User: The target is an enamine/imine deaminase from bacteria: MPRTVLPEGWPRPRGYANGMAARGELLAIAGQIGWNSNEQIESDGFSDQFRQALANVVAVVEAAGGRVTDIISLTIYVTDKREYVSEITQVGKIYRELLGKHFPSMALVGVSELLEDRARVEIQGLAVLTSAEESP

The starting design is a 74-residue minibinder: MTEVERLMADLLAKLKAKGYDASAVQRGYKVTIGIVDKDGNPALFLQIEQETKEDLIAELKEFIELIEKVFVYN

Backbone model:
């Protein structure tokens, strides 16, 4: 499990970490937009794209033999922060479904556009493959 | 209490009324807001950064209005 890092005297964050540290194999995860395995965006809805983008990040971690708890950092690019905020109920469900209670370090950045015209969100990640069902 | 601090407190109160718990941290013209649901699961991560205090206030007010419109059944 990654170690959560909080500088002395800093306020305790809710729902994210200021830092995560781990030892193991570093996995860089390219930015994932909300498209399927054929690189097709199936929905123009923000929450549907958010779900697919985050699921694609998880898919890369799992393909490397990791688990969602190996994710130490997410950077989330959105084209409209208002969509993201207004859909908090659905976004929260997606976080729970895909990450459970895992609180990675995060950044969220509003951007004027993403490379793919229909994309509303892109998620880039870092993981450290330390999760294993290891015996003593 | 500064206007930004008052708006951050108002945002947190509005989120609490919707069943969320949150933290908000200001550093200059940047506000970081982390939000969890009533069971402690991550719900939303939000950062606001602006070049001026006026623009930061405007964006905080906009997000408060958006949260007020959120319909949440538990």
């Amino acid at each position: 499990m990654p170690r959560t890092v909080l500088p002395e005297g800093w306020p305790r964050p809710r729902g994210y970490a200021n830092g995560m540290a781990a030892r193991g194999e570093l996995l860089a995860i390219a930015g994932q937009i909300g498209w399927n395995s054929n690189e097709q965006i199936e929905s123009d809805g923000f929450s549907d794209q958010f779900r697919q983008a985050l699921a694609n990040v998880v898919a890369v971690v799992e393909a490397a033999g990791g688990r969602v708890t190996d994710i130490i950092s997410l950077t989330i690019y959105v084209t409209d922060k208002r969509e993201y905020v207004s859909e908090i109920t659905q976004v929260g469900k997606i976080y729970r479904e895909l990450l459970g209670k895992h609180f990675p370090s995060m950044a969220l950045v509003g951007v004027s556009e993403l490379l793919e015209d229909r994309a509303r969100v892109e998620i880039q990640g870092l993981a450290v493959l330390t999760s294993a069902e290891e015996s003593p | 209490m500064t206007e930004v601090e008052r708006l951050m407190a108002d945002l947190l109160a509005k989120l609490k009324a919707k069943g969320y718990d949150a933290s908000a941290v200001q550093r200059g013209y940047k506000v970081t807001i982390g939000i969890v649901d009533k069971d402690g699961n991550p719900a939303l991560f939000l950062q606001i950064e602006q070049e001026t205090k006026e623009d930061l206030i405007a964006e905080l007010k906009e997000f408060i209005e958006l949260i007020e419109k959120v319909f949440v059944y538990n």

Where do they meet?

Reply: Every structure and binding outcome here is a computational prediction, not a measurement. The binder's third strand lies against target Y84, V85, I88 and M106 to L108. Its second helix follows the target helix from K81 to I88, and its first two strands meet the target loop from P11 to Y16.

User: Compare each mutant with the incumbent, the best design so far. Does V70Q help or hurt?

Reply: Neither, as predicted. On the second helix, valine rests against target I88. Glutamine keeps that contact and hydrogen-bonds to the backbone of target S86, but binder A43 loses its backbone bond to target G92, perhaps offsetting the gain.

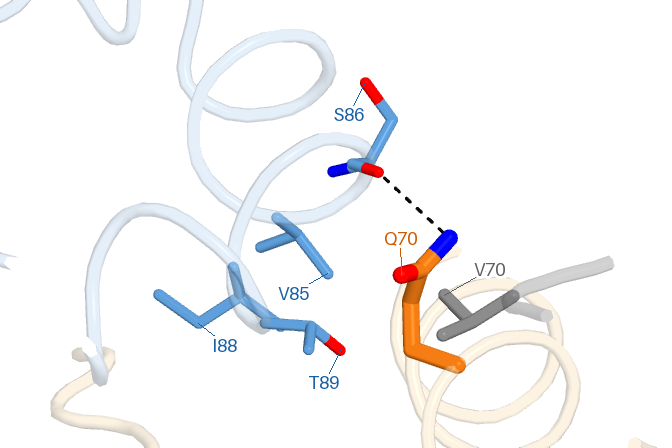
V70Q near target V85, S86, I88 and T89, with the old side chain gray, the new one orange and target residues blue. Here and below, any dashes link polar atoms that lie close in one sampled model; the description keeps to bonds found in a majority of the models.

User: Is F45Y/V70Y better, worse or a tie?

Reply: Worse, by prediction. On the third strand, F45 nestles among target Y16, M106, A107 and L108, where an added hydroxyl may fit poorly. The mutant cannot be placed reliably, however, and either mutation could be responsible.

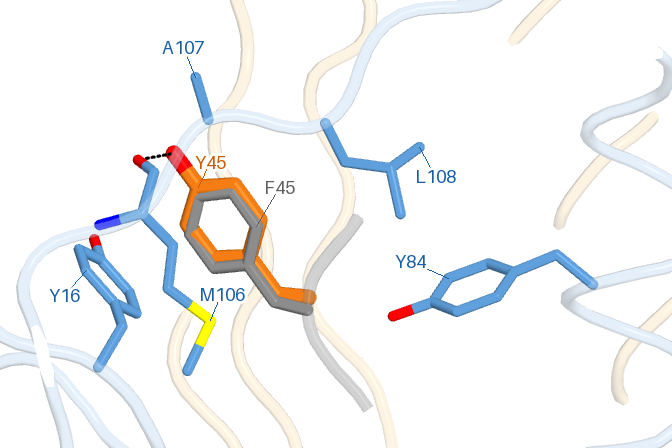
F45Y with target Y16, Y84, M106, A107 and L108.

User: True or false: D39P/E59L changes binding very little.

Reply: False; predicted binding deteriorates. Loop residue D39 has a backbone hydrogen bond to target K101, and helical E59 a salt bridge to target K81. Proline restricts the backbone and leucine removes the charge, but with no dependable mutant complex, the cause stays open.

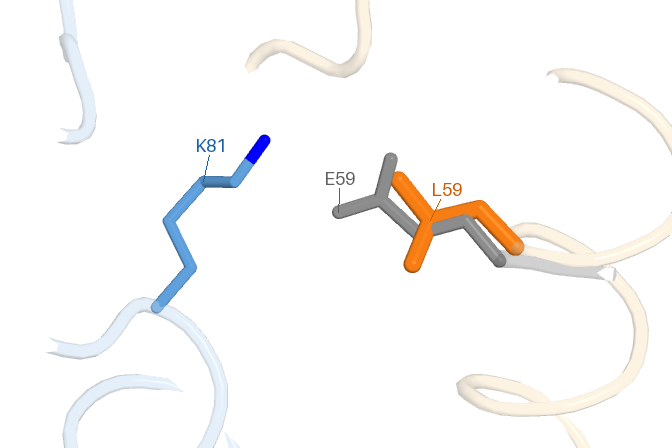
E59L with target K81.

User: Does T32V help or hurt?

Reply: Neither, in the prediction. Both side chains touch target Y16 from the second strand. They are similar in shape, which suggests threonine's hydroxyl is dispensable.

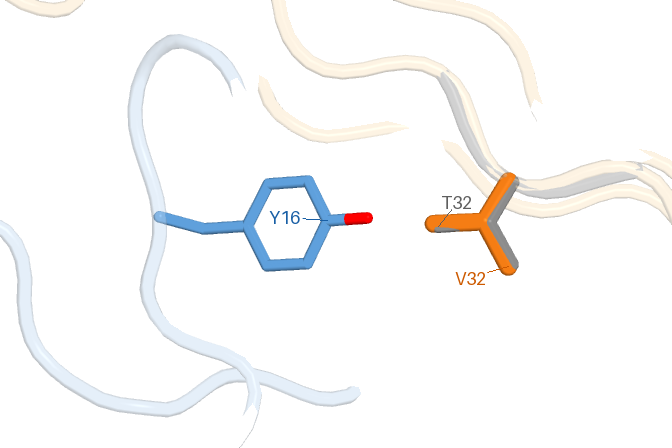
T32V with target Y16.

User: Tag E62M as better, worse or tie.

Reply: A predicted tie. On the second helix, methionine gives up the salt bridge to target R82 but still lies against it, so packing may serve about as well as charge.

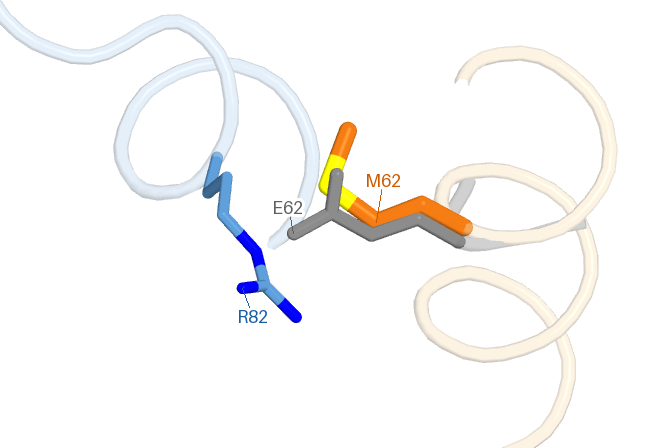
E62M with target R82.

User: True or false: L46K makes little difference.

Reply: False; computed binding deteriorates sharply. L46 on the third strand covers target Y84 and V85, while the mutant finds no convincing placement. Burying a charge against those side chains is probably costly.

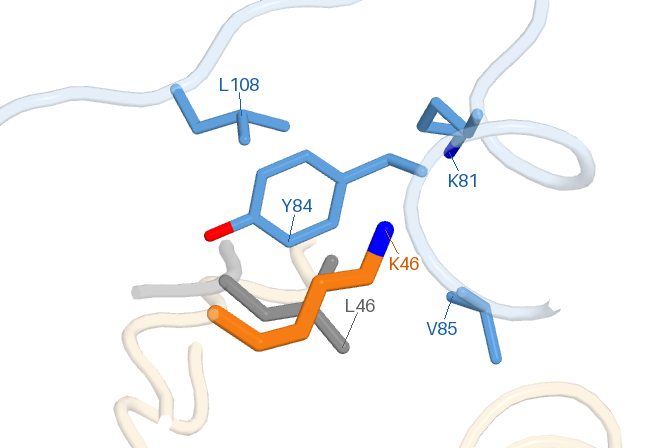
L46K with target K81, Y84, V85 and L108.

User: Does A22T/F45Y help or hurt?

Reply: It is predicted to hurt, leaving the binder's position uncertain. A22 on the first strand only grazes target R14, whereas F45 is well surrounded. Both mutants containing F45Y fare worse, casting suspicion on the hydroxyl without isolating it.

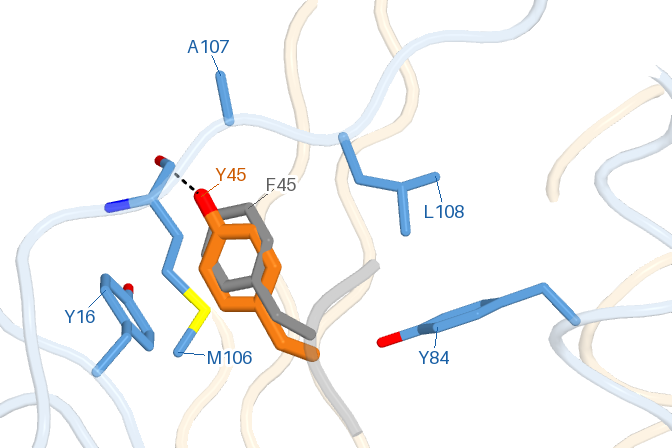
F45Y with target Y16, Y84 and M106 to L108.

User: Is P42V/F63L better, worse or a tie?

Reply: A tie, as modelled. In the loop, V42 keeps proline's contacts with target Y95 and F103 and adds a backbone hydrogen bond to target G100. On the second helix, L63 keeps target V85 but loses K81. These effects may cancel, and the starting design remains the incumbent.

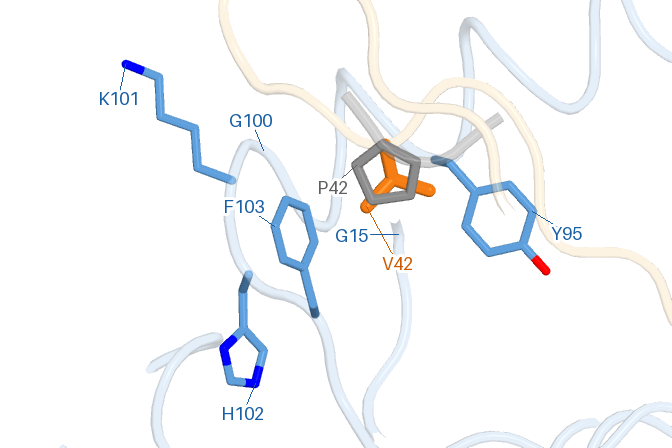
P42V with target Y95, G100 and F103 among its neighbours.

User: True or false: P42F/V70Q changes binding very little.

Reply: False; predicted binding improves greatly, making this the incumbent. F42 lies against target G92 and Y95, where proline met Y95 and F103, and Q70 again bonds to the backbone of target S86. Since V70Q alone ties, P42F appears decisive, at least alongside Q70. Glycine's lack of a side chain plausibly leaves room for the ring.

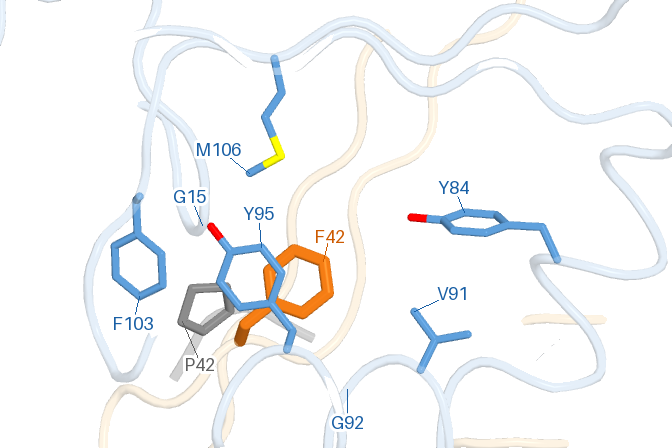
P42F with target G92, Y95 and F103 among its neighbours.

User: Does adding E49L help or hurt?

Reply: It hurts badly in the prediction. E49 on the third strand has no lasting target contact, and leucine merely brushes target K81. Binder E59 and E62 lose interactions with target R82, and binder F63 with target K81, so the damage may be indirect.

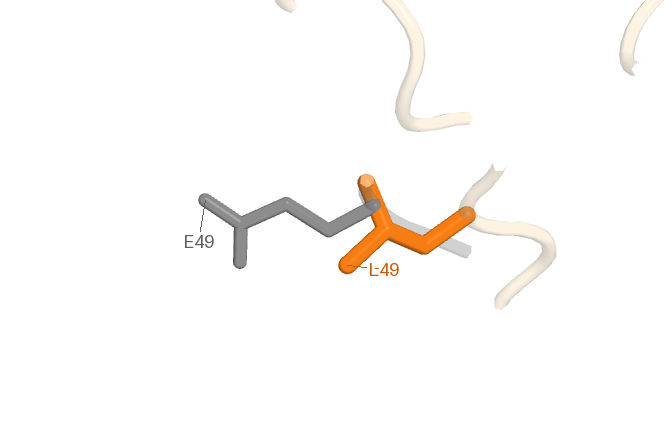
E49L, with no target residue close enough to draw.

User: How would you tag T32L: better, worse or tie?

Reply: Far worse, by prediction. Leucine still touches target Y16, but binder Q47 loses its hydrogen bond to the backbone of target L108, and binder F42 leaves target Y95. Given that valine is tolerated, the longer side chain may shift the sheet.

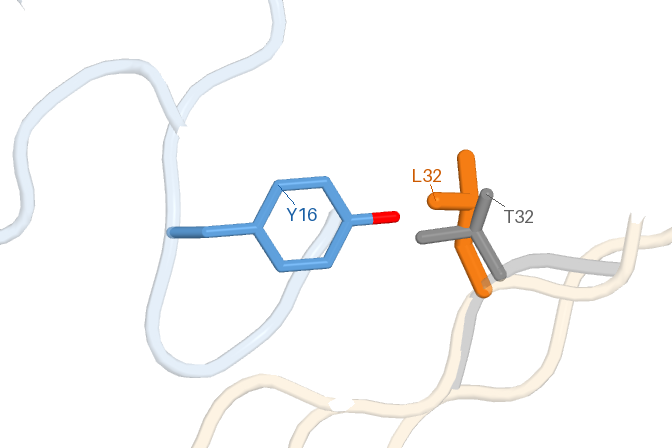
T32L with target Y16.

User: True or false: F63L/L66P makes little difference.

Reply: False; modelled binding deteriorates. Both helix positions keep target V85 but lose R82, and L63 also loses target K81. Proline may distort the helix, though neither mutation is tested alone.

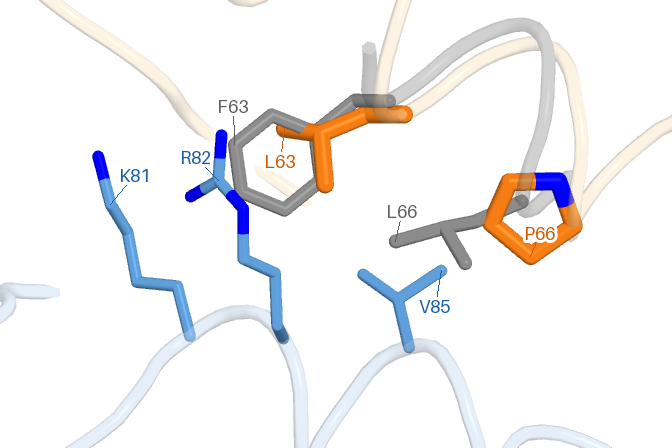
F63L/L66P with target K81, R82 and V85.

User: Does L46V help or hurt?

Reply: It is expected to hurt greatly. Valine touches target Y84 in place of V85, while the binder's loop loses its hold on target K101 and Y95. Taken with L46K, this suggests the position needs leucine's reach as well as its nonpolar character.

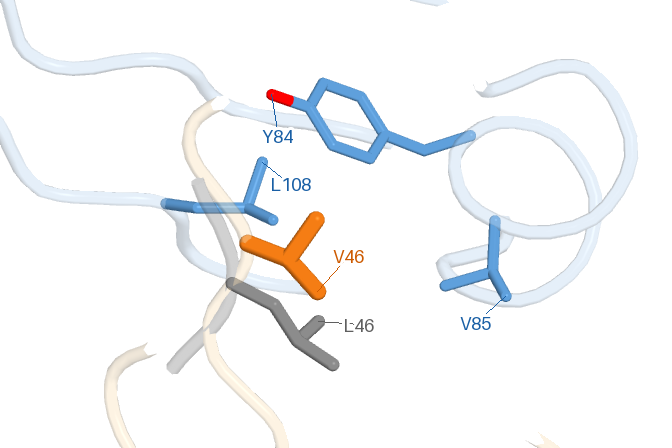
L46V with target Y84, V85 and L108.

User: Is D37G better, worse or a tie?

Reply: Worse, as computed. D37 only skims target R96, and glycine makes no steady contact. That explains little, though glycine might loosen the binder's loop.

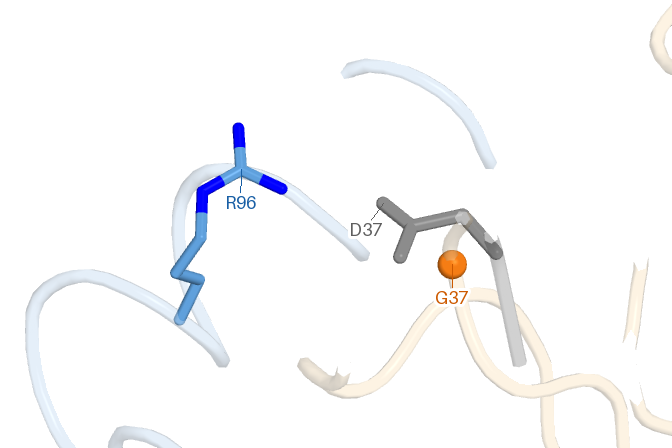
D37G with target R96.

User: True or false: F63M changes binding very little.

Reply: False; predicted binding improves, and F63M joins the incumbent. Methionine keeps target K81 and R82 while releasing V85. Binder F42 gains target F103, and Q70 hydrogen-bonds to target T89, although binder E59 loses its salt bridge to target R82. A flexible chain may suit the hydrocarbon stems of lysine and arginine, which leucine here fails to reach.

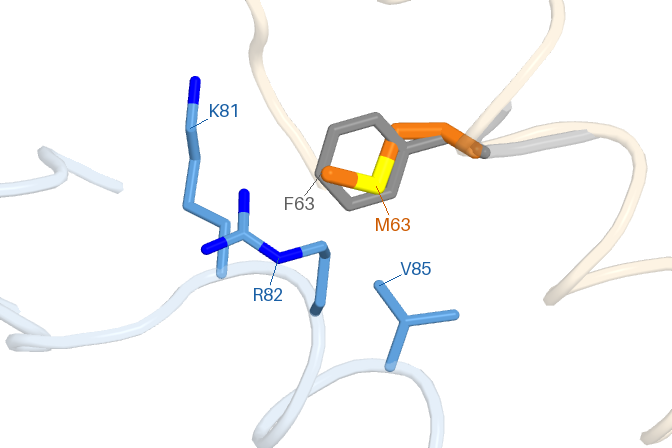
F63M with target K81, R82 and V85.

User: Does F45V help or hurt?

Reply: It hurts predicted binding severely. Valine retains the backbone hydrogen bond to target Y84 and touches target G15, Y16 and M106, but no longer A107 or L108. It is probably too small to fill the ring's space.

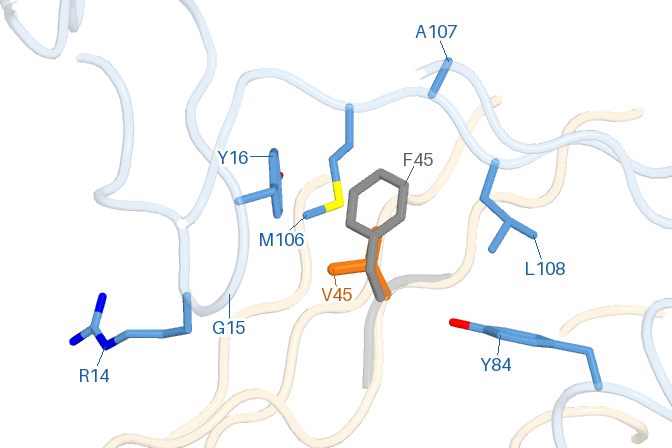
F45V with target R14 to Y16, Y84 and M106 to L108.

User: Tag D21P/E62T as better, worse or tie.

Reply: Worse, in the prediction. D21 on the first strand forms a salt bridge with target R14, as E62 does with target R82. The replacements stay in contact but lose both bridges. The E62M tie points toward D21P, yet threonine also suits helices less well than methionine, so either could contribute.

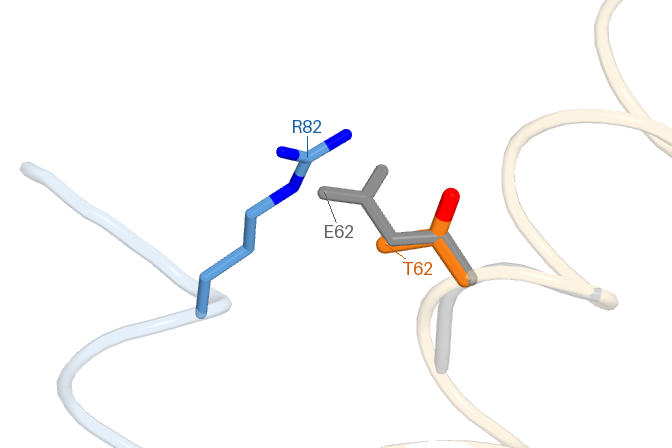
E62T with target R82.

User: Which design is best overall?

Reply: P42F/F63M/V70Q, which has a confidently modelled interface and is predicted to bind far better than the start: MTEVERLMADLLAKLKAKGYDASAVQRGYKVTIGIVDKDGNFALFLQIEQETKEDLIAELKEMIELIEKQFVYN

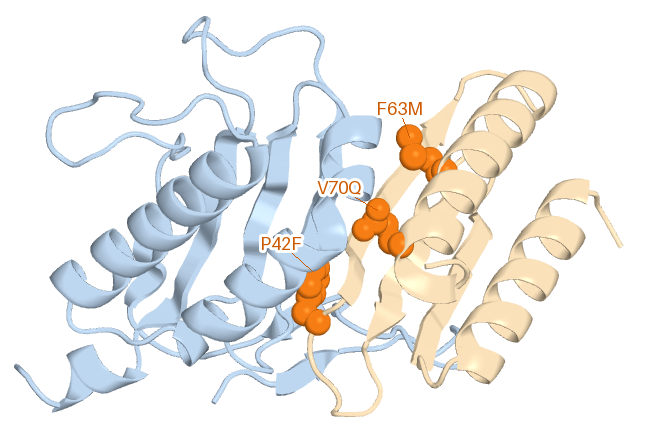
The whole complex, with the target pale blue, the binder pale orange and the P42F/F63M/V70Q side chains as orange spheres.

User: What does this target want from a binder?

Reply: The predictions favor a closely fitted nonpolar centre: binder F45 against target Y16 and M106 to L108, L46 over target Y84 and V85, and an aromatic F42 against target G92, Y95 and F103. Along the binder's helix, they favor flexible M63 beside target K81 and R82, and accept glutamine at 70 and either glutamate or methionine at 62. Binder position 32 does best kept small, as threonine or valine.

They disfavor shrinking binder 45 or 46, charging 46 and lengthening 32. Binder D37 and E49 are worth keeping despite their scant contact. Tyrosine at 45 and proline at 21, 39 or 66 also look risky, though that evidence comes only from paired mutations.